Side chains at the interface between a minibinder and YbeY

The surface we are looking at belongs to endoribonuclease YbeY from Chloroflexota. It combines a helix bearing leucine and phenylalanine, strands with both hydrophobic and polar side chains, and a stretch of backbone available for hydrogen bonding. A helical minibinder of 71 residues covers it.

The target sequence is: MSYEIFIHADPRYHHKIHDLEMIADTALHYLHAQPGDLTLVLADNETIQQLNNEFAGVNQPTDVLSFPNGDTDVETDRTYYGDIVLSIPFAEEQAREAGHSLKDELTLLILHGILHLLGFEHSDNRERQEMWSLQDEILAHLGSKITSPR

The starting binder is: MSEEEKEKRGLSKAFFIFLRMKRKYPDKSDEETIEIAKEKLKKKGIDVVLTDDEKAKLKKLVANIEVVPPQ

A model of the two together, with the target as the first chain:
């Protein structure tokens, strides 16, 4: 199996996990990523704020946090890419403000998180353009009509 | 890297290994699972010493997060 997408979720959000595993799996396949695994964590604003404060020193909620790992399991030869934490209520508000569905918003956030786990940066103009182009290509492949925010 | 930054990275690694071990060992207590995570880090040369306060933070952070079976 090329990729395993693990999901941990606040029980309030269990009904919002449809297609998230498929979205992440499709993105990794499109990017030709090496066999490996990652975890999506679906949380509320309080939880993501606590993680942001504890691990990044920023005491504010946010939409997504990425925690790269990159360890290779010597027994399976699989990479653990890391963890992507999403705030569902934060994403709901962003989707409303942007005028698109929650599914579209979560797709954007997952793609962004995966690119960061794979080591893509956006510290200069070329890197930003490459990252946005990949996100837009994967969005189109998934059937979404939206484009990455600029 | 400062000592504070090194401690935060070690705590972050312990937290996410703890989450993965909760998935792997669903019948073990939180305390048993934290010890497994520390042992895995120790085998990689990372000796994480968790205070009682840090353990309480880890447990609180995961208290409302459940493992969802693969779909």
């Amino acid at each position: 199996m090329s990729y395993e997408i693990f999901i941990h979720a606040d029980p309030r959000y269990h009904h919002k996990i449809h297609d998230l595993e498929m979205i992440a799996d499709t993105a990794l396949h499109y990017l030709h990523a090496q066999p490996g695994d990652l975890t999506l964590v679906l949380a509320d604003n309080e939880t993501i704020q606590q993680l942001n404060n504890e691990f990044a020193g920023v005491n504010q909620p946010t939409d997504v946090l990425s925690f790269p790992n990159g360890d290779t399991d010597v027994e399976t030869d699989r990479t653990y890419y890391g963890d992507i934490v999403l705030s569902i209520p934060f994403a709901e508000e962003q989707a409303r403000e942007a005028g698109h569905s929650l599914k579209d918003e979560l797709t954007l956030l997952i793609l962004h998180g995966i690119l960061h786990l794979l080591g893509f940066e956006h510290s200069d103009n070329r890197e930003r353009q490459e990252m946005w182009s990949l996100q837009d290509e994967i969005l189109a492949h998934l059937g979404s009509k939206i484009t990455s925010p600029r | 890297m400062s000592e504070e930054e090194k401690e935060k990275r070690g705590l972050s690694k312990a937290f996410f290994i703890f989450l993965r071990m909760k998935r792997k060992y669903p019948d073990k207590s939180d305390e048993e699972t934290i010890e497994i995570a520390k042992e895995k880090l120790k085998k990689k040369g990372i000796d994480v010493v968790l205070t009682d306060d840090e353990k309480a933070k880890l447990k609180k952070l995961v208290a409302n997060i459940e493992v969802v079976p693969p779909q």

Every structure here is a prediction, and every verdict on binding comes from computed interface scores, not experiments.

At the start, the binder's first helix lies across the target's helix and strands, its third helix meets the target's helix, and its tail pairs with the backbone of target I7 and A9. Each round makes substitutions in the best design so far, the incumbent, and is judged against it.

Round one tries L19I and L61I. Binder L19 rests on target H8, and binder L61 on target Q50 and L51. The variant is level by the score, so the starting design stays. Both isoleucines keep those partners, suggesting that these sites tolerate a change in hydrophobic shape.

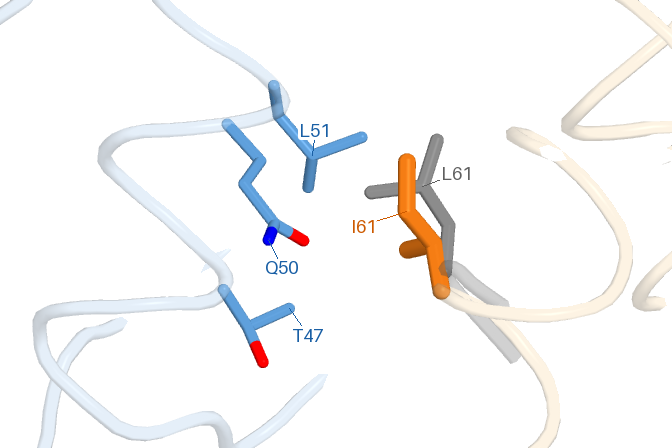
L61I beside target T47, Q50 and L51, with the old side chain gray, the new one orange and the target residues blue. Throughout, dashed lines are the polar contacts of just the one model drawn; some don't hold up in repeat predictions, and the text doesn't count them.

Round two adds hydroxyls to the first helix with F15Y and F16Y. Binder F15 touches target L51 and F55, while its neighbor F16 covers target F67, D83 and V85. By the score, the result is inferior. No reliable pose emerges, though the cost of burying polar groups is a plausible cause.

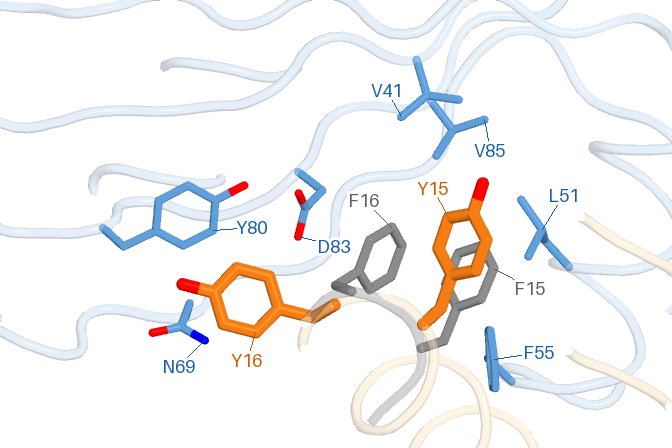
F15Y and F16Y, laid onto the earlier pose, near target L51, F55, D83 and V85.

Round three pairs L19I, at the contact with target H8, with P26V, at a loop position with no lasting target contact. The score is essentially unchanged, and neither is kept. Isoleucine again reaches target H8, and the valine finds no steady partner.

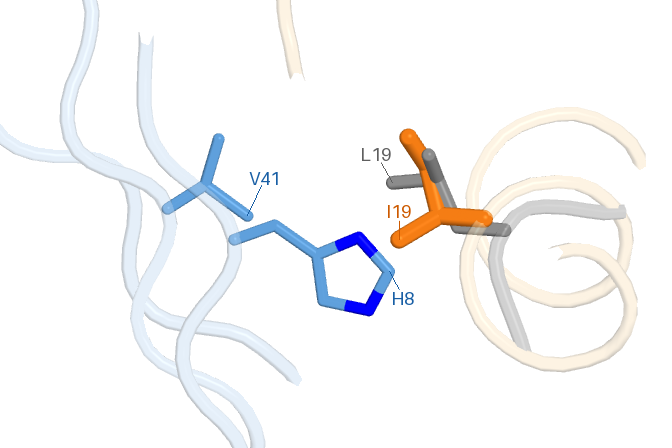
L19I beside target H8 and V41.

Round four puts L61H and N64D into the third helix. The leucine lies against target Q50 and L51, and the asparagine grazes target A9, D10 and P11. This pair proves inferior by the score. The binder cannot be placed confidently, so we can only suspect a lost hydrophobic contact or repulsion from target D10.

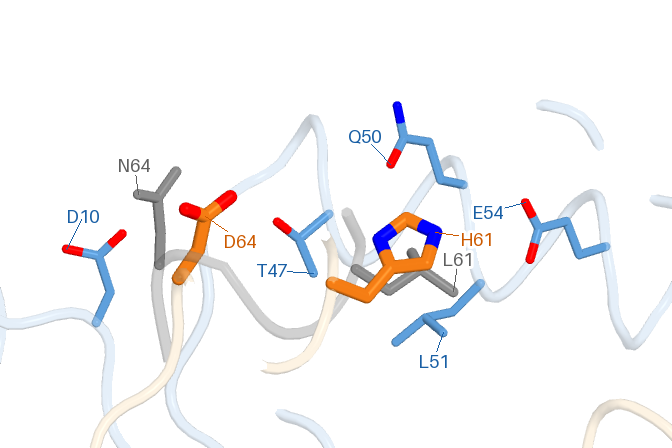
L61H and N64D near target D10, Q50 and L51.

In round five, R20Y replaces an arginine lying on target Y80, and K57N replaces a lysine salt-bridged to target E54. The score rates the variant inferior, and its pose is uncertain. Removing positive charges near an acidic surface may be costly, but either substitution could be responsible.

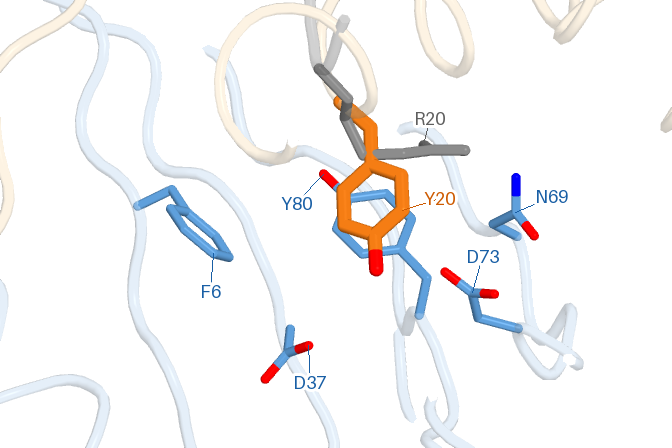
R20Y among target N69, D73 and Y80.

Round six brings K8R in the first helix and V67Y in the tail. The lysine only brushes target N53, E54 and F55, as the valine does target I7 and H8. This design is far superior by the score and becomes the incumbent. The arginine lies along target E54 through G57, and the tyrosine settles against target F6 and H8. Binder F16 also gains target F55, and binder N64 forms a backbone hydrogen bond with target D10. Fuller packing probably helps, although the two substitutions cannot be separated.

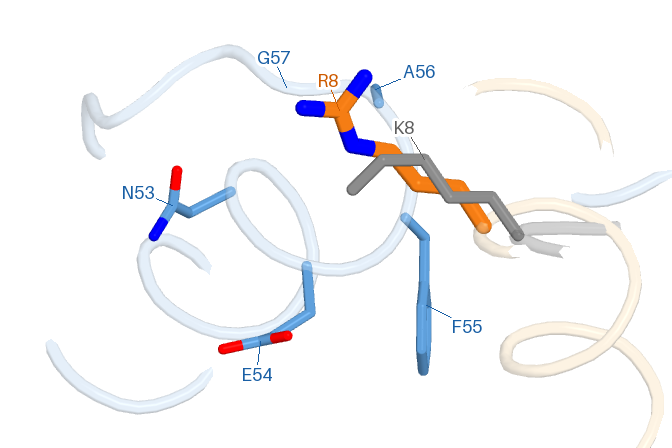
K8R beside target N53 through G57.

Round seven makes F15H, where the ring meets target L51 and F55, and L19Y, where the leucine meets target H8. The variant comes out far inferior by the score. Without a trustworthy pose, a more polar ring at 15 and crowding at 19 are both only guesses.

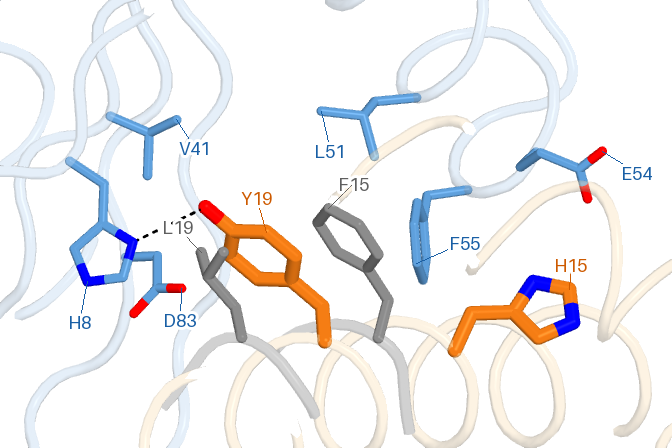
F15H and L19Y near target H8, V41, L51 and F55.

Round eight combines E7R, at a position with no steady target partner, with R8K, replacing the arginine along target E54 through G57. The outcome is superior by the score, and both are carried forward. The contacts do not explain it: the lysine covers less, just target E54 and F55 in this model, and binder R7 has no stable contact. Added positive charge may suit the acidic target. Evidently the design can score well without arginine at 8.

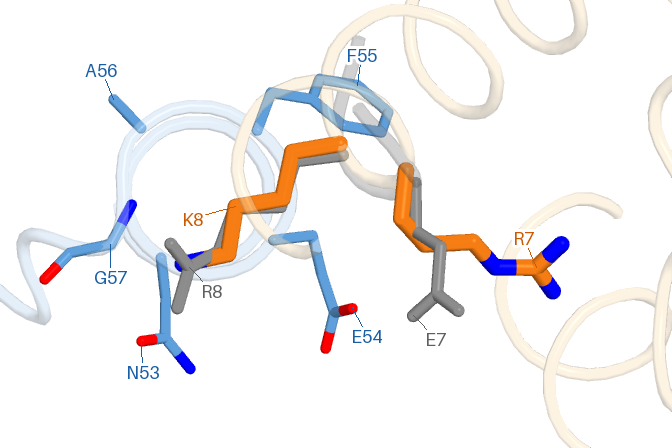
E7R and R8K, with target N53 through G57.

Round nine introduces I17M, in the first helix without a regular target contact, and L58F, in the third helix just within reach of target F55. By the score this is superior, and the incumbent takes both. The new ring sits against target F55, the methionine remains unengaged, and binder I65 loses target A9. Aromatic packing is the likelier explanation, though it is not tested alone.

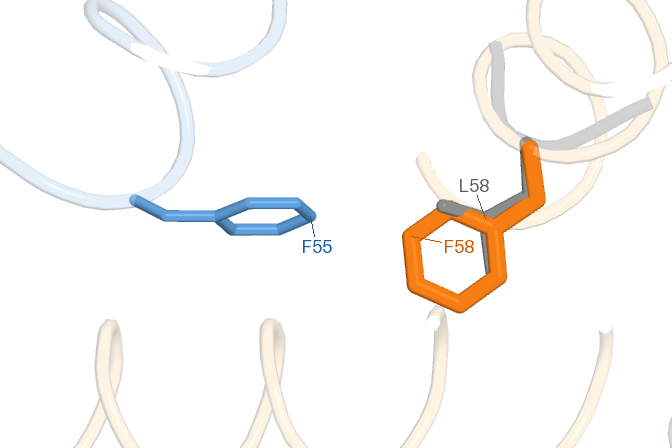
L58F beside target F55.

Round ten tests S12L and R20V. The serine sits against target F55 and F67, the arginine against target Y80. The score places this variant far below the incumbent. Leucine keeps the serine's partners, but valine hardly reaches target Y80. Binder K8 and F16 also lose target F55, and binder K57 stops packing against target E54. Shortening and neutralizing residue 20 may be the main cost.

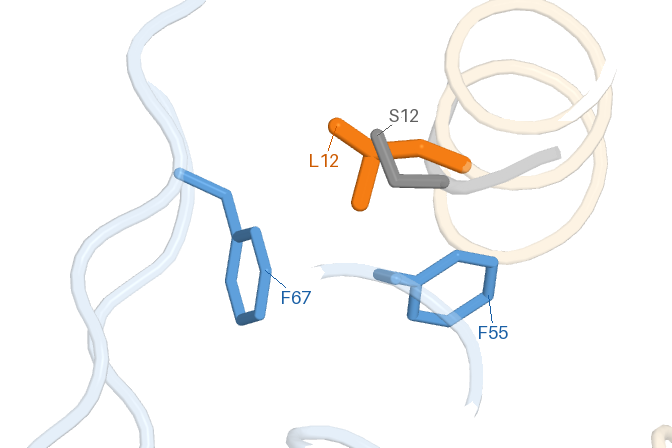
S12L beside target F55 and F67.

For round eleven we have K8A and F58Y. In the incumbent, the lysine touches target F55 and A56, and the phenylalanine touches target F55. The two designs are comparable by the score, so the incumbent stands. Both new residues contact target F55, and the tyrosine also meets and hydrogen-bonds to target E54. That gain may be offset as the binder's own E54 nears the like-charged target E54 and binder L61 loses target L51.

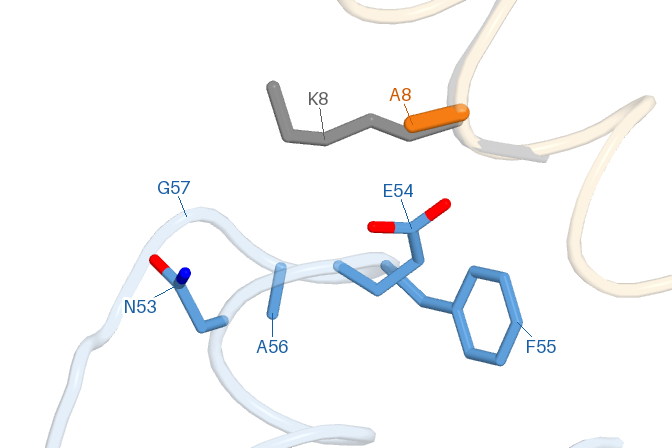
K8A near target E54, F55 and A56.

Round twelve applies K8Y to that lysine on target F55 and A56, and Y67S to the tail's ring on target F6 and H8. Here the variant is inferior by the score. The new tyrosine spans target E54 through G57, while the serine hydrogen-bonds to target D10. Among other rearrangements, binder N64 loses its backbone bond to target D10 and binder F16 loses target F55. The new contacts probably fail to make up for the tail's missing ring.

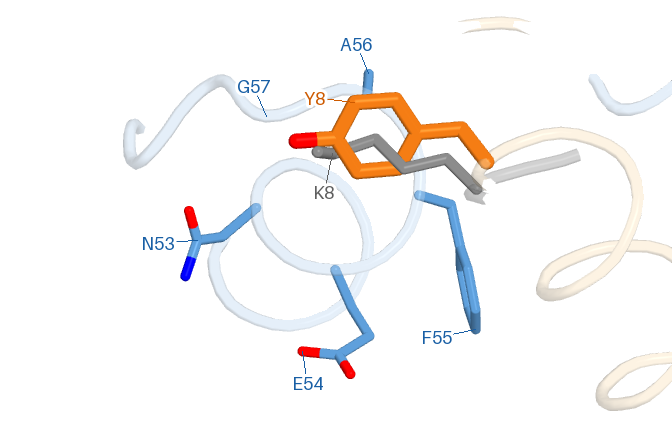
K8Y beside target N53 through G57.

Round thirteen makes S12A, facing target F55 and F67, and L61M, facing target T47, Q50 and L51. The score shows no real difference, and neither is adopted. Alanine preserves the serine's contacts, methionine reaches target Q50, L51, E54 and F55, and binder R23 loses its hydrogen bond to target H8. Position 61 again seems to accept another hydrophobic shape.

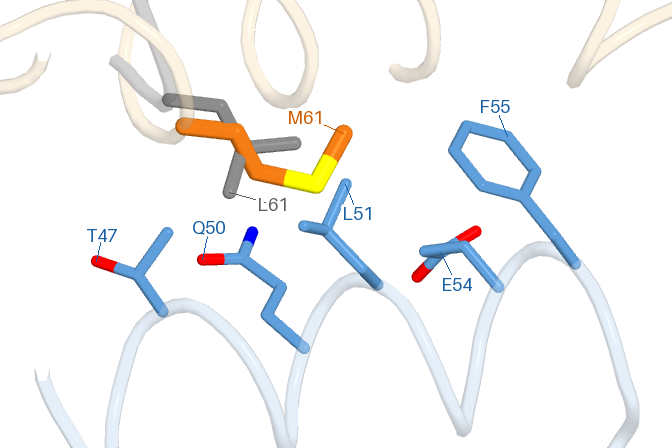
L61M among target Q50, L51, E54 and F55.

Round fourteen tries S12M, at the same contact with target F55 and F67, and N64H, where the backbone bonds to target D10. It is a rough tie by the score, leaving the incumbent in place. Both positions keep their partners, as one might expect at 64, where the bond uses no side-chain atoms. Binder K8 gains a hydrogen bond to the backbone of target E54, perhaps compensating as binder F58 and L61 lose target F55 and T47, respectively.

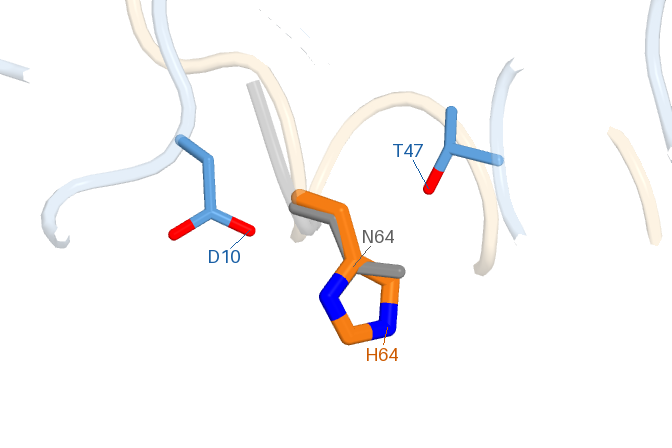
N64H near target D10 and T47.

In round fifteen, F16V replaces the ring touching target F55, F67, D83 and V85, and R20F replaces the arginine on target Y80. The variant is far inferior by the score. The pose shifts, putting valine against target F67 and N69 and phenylalanine against target D71 and Y80. Binder R23 gains contacts, but binder K8, S12 and L19 each give up packing. A small side chain at 16 may fail to seat the helix, although R20F could contribute.

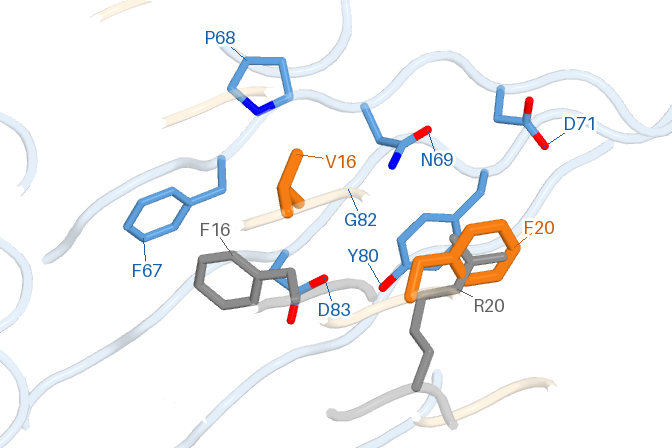
F16V and R20F among target F67, N69, D71 and Y80.

Round seventeen's numbering aside, the next pair is round sixteen: K8M, at the contact with target F55 and A56, and F58Y, at the ring on target F55. By the score it is on a par with the incumbent, which stays. Methionine covers target E54 through A56, and tyrosine again hydrogen-bonds to target E54. Possibly cancelling this, the two chains' E54 residues draw close, binder L61 loses target L51, and binder N64 loses its backbone bond.

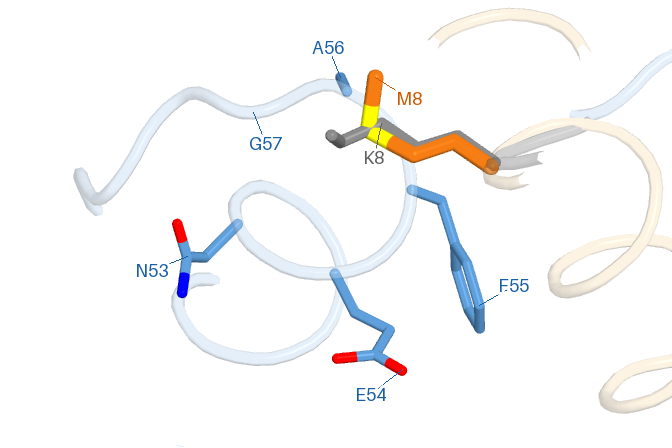
K8M near target E54, F55 and A56.

Round seventeen joins K8R with F16N. The lysine meets target F55 and A56, and the phenylalanine meets target F55, F67, D83 and V85. The score marks this combination as inferior. Arginine again spans target E54 through G57, while asparagine hydrogen-bonds to target Y80 and D83 but gives up the ring's hydrophobic partners. Since an earlier incumbent carried R8, suspicion falls mainly on F16N.

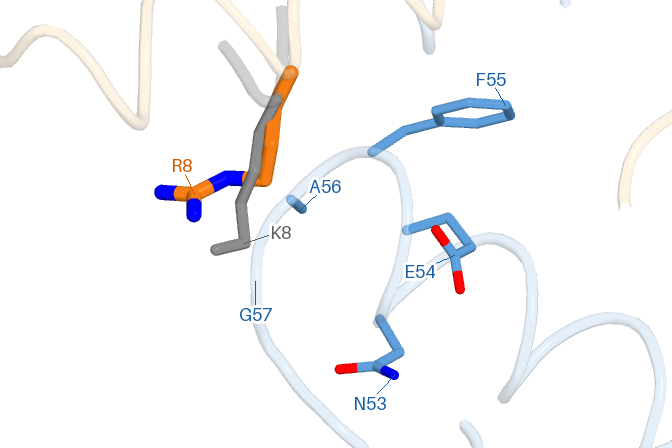
K8R alongside target N53 through G57.

Round eighteen makes F15E, on target L51 and F55, and E66D, where the tail touches target P11 and pairs with the backbone of target A9. The result is far inferior by the score, with no dependable pose to inspect. A charge on a hydrophobic patch seems a likelier cause than a shorter acid in the tail.

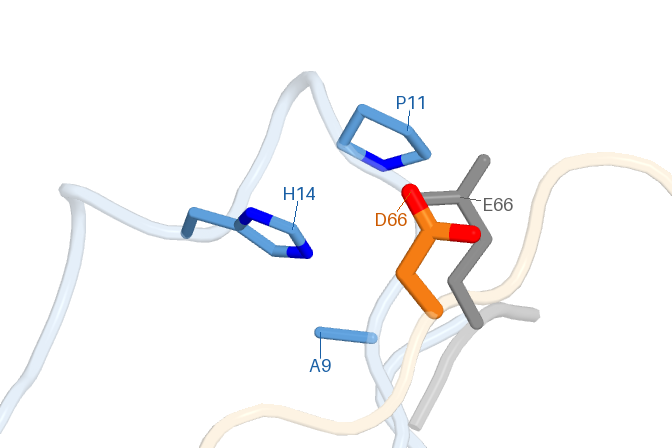
E66D near target A9, P11 and H14.

Round nineteen combines F16L, at the ring covering target F55, F67, D83 and V85, with R20F, at the contact with target Y80. By the score, this design is far inferior and is set aside. Its placement is unresolved, but the result fits a preference for phenylalanine at 16, arginine at 20, or both.

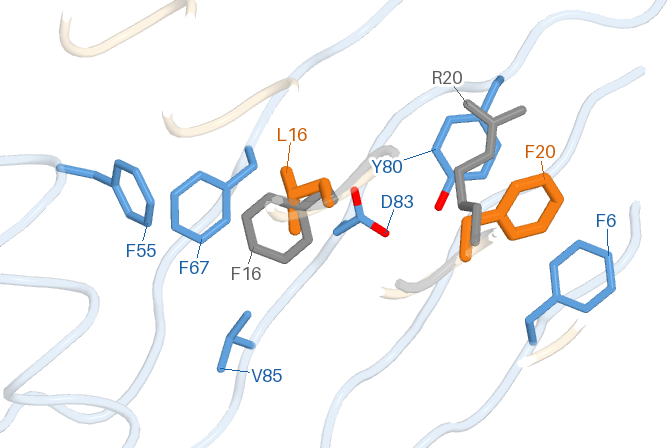
F16L and R20F among target F55, F67, Y80, D83 and V85.

The best design overall is the incumbent from round nine, far superior to the start by the score and with a confidently predicted interface. It carries E7R, I17M, L58F and V67Y, with position 8 back at lysine.

Its sequence is: MSEEEKRKRGLSKAFFMFLRMKRKYPDKSDEETIEIAKEKLKKKGIDVVLTDDEKAKFKKLVANIEYVPPQ

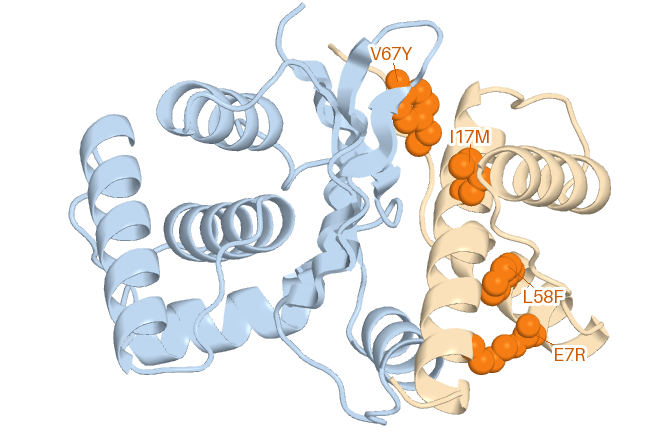
The final complex, with the target pale blue, the binder pale orange and the side chains that differ from the start as orange spheres.

So what does this target want? The predictions favor hydrophobic packing around target F55, supplied by binder F15, F16 and an aromatic residue at 58, with F16 also reaching target F67 and V85. They favor binder R20 against target Y80, binder K57 paired with target E54, and leucine, isoleucine or methionine at binder position 61. Toward the tail, they favor binder Y67 on target F6 and H8, along with backbone bonds from binder 64, 66 and 68 to target D10, A9 and I7.

Binder positions 8 and 12 appear more forgiving, and a positive charge at 7 may help. Because the substitutions come in pairs, these individual preferences remain inferences. On that evidence, the predictions argue against polar side chains at binder 15, 16 or 61, smaller ones at 16 or 67, and giving up the arginine at 20.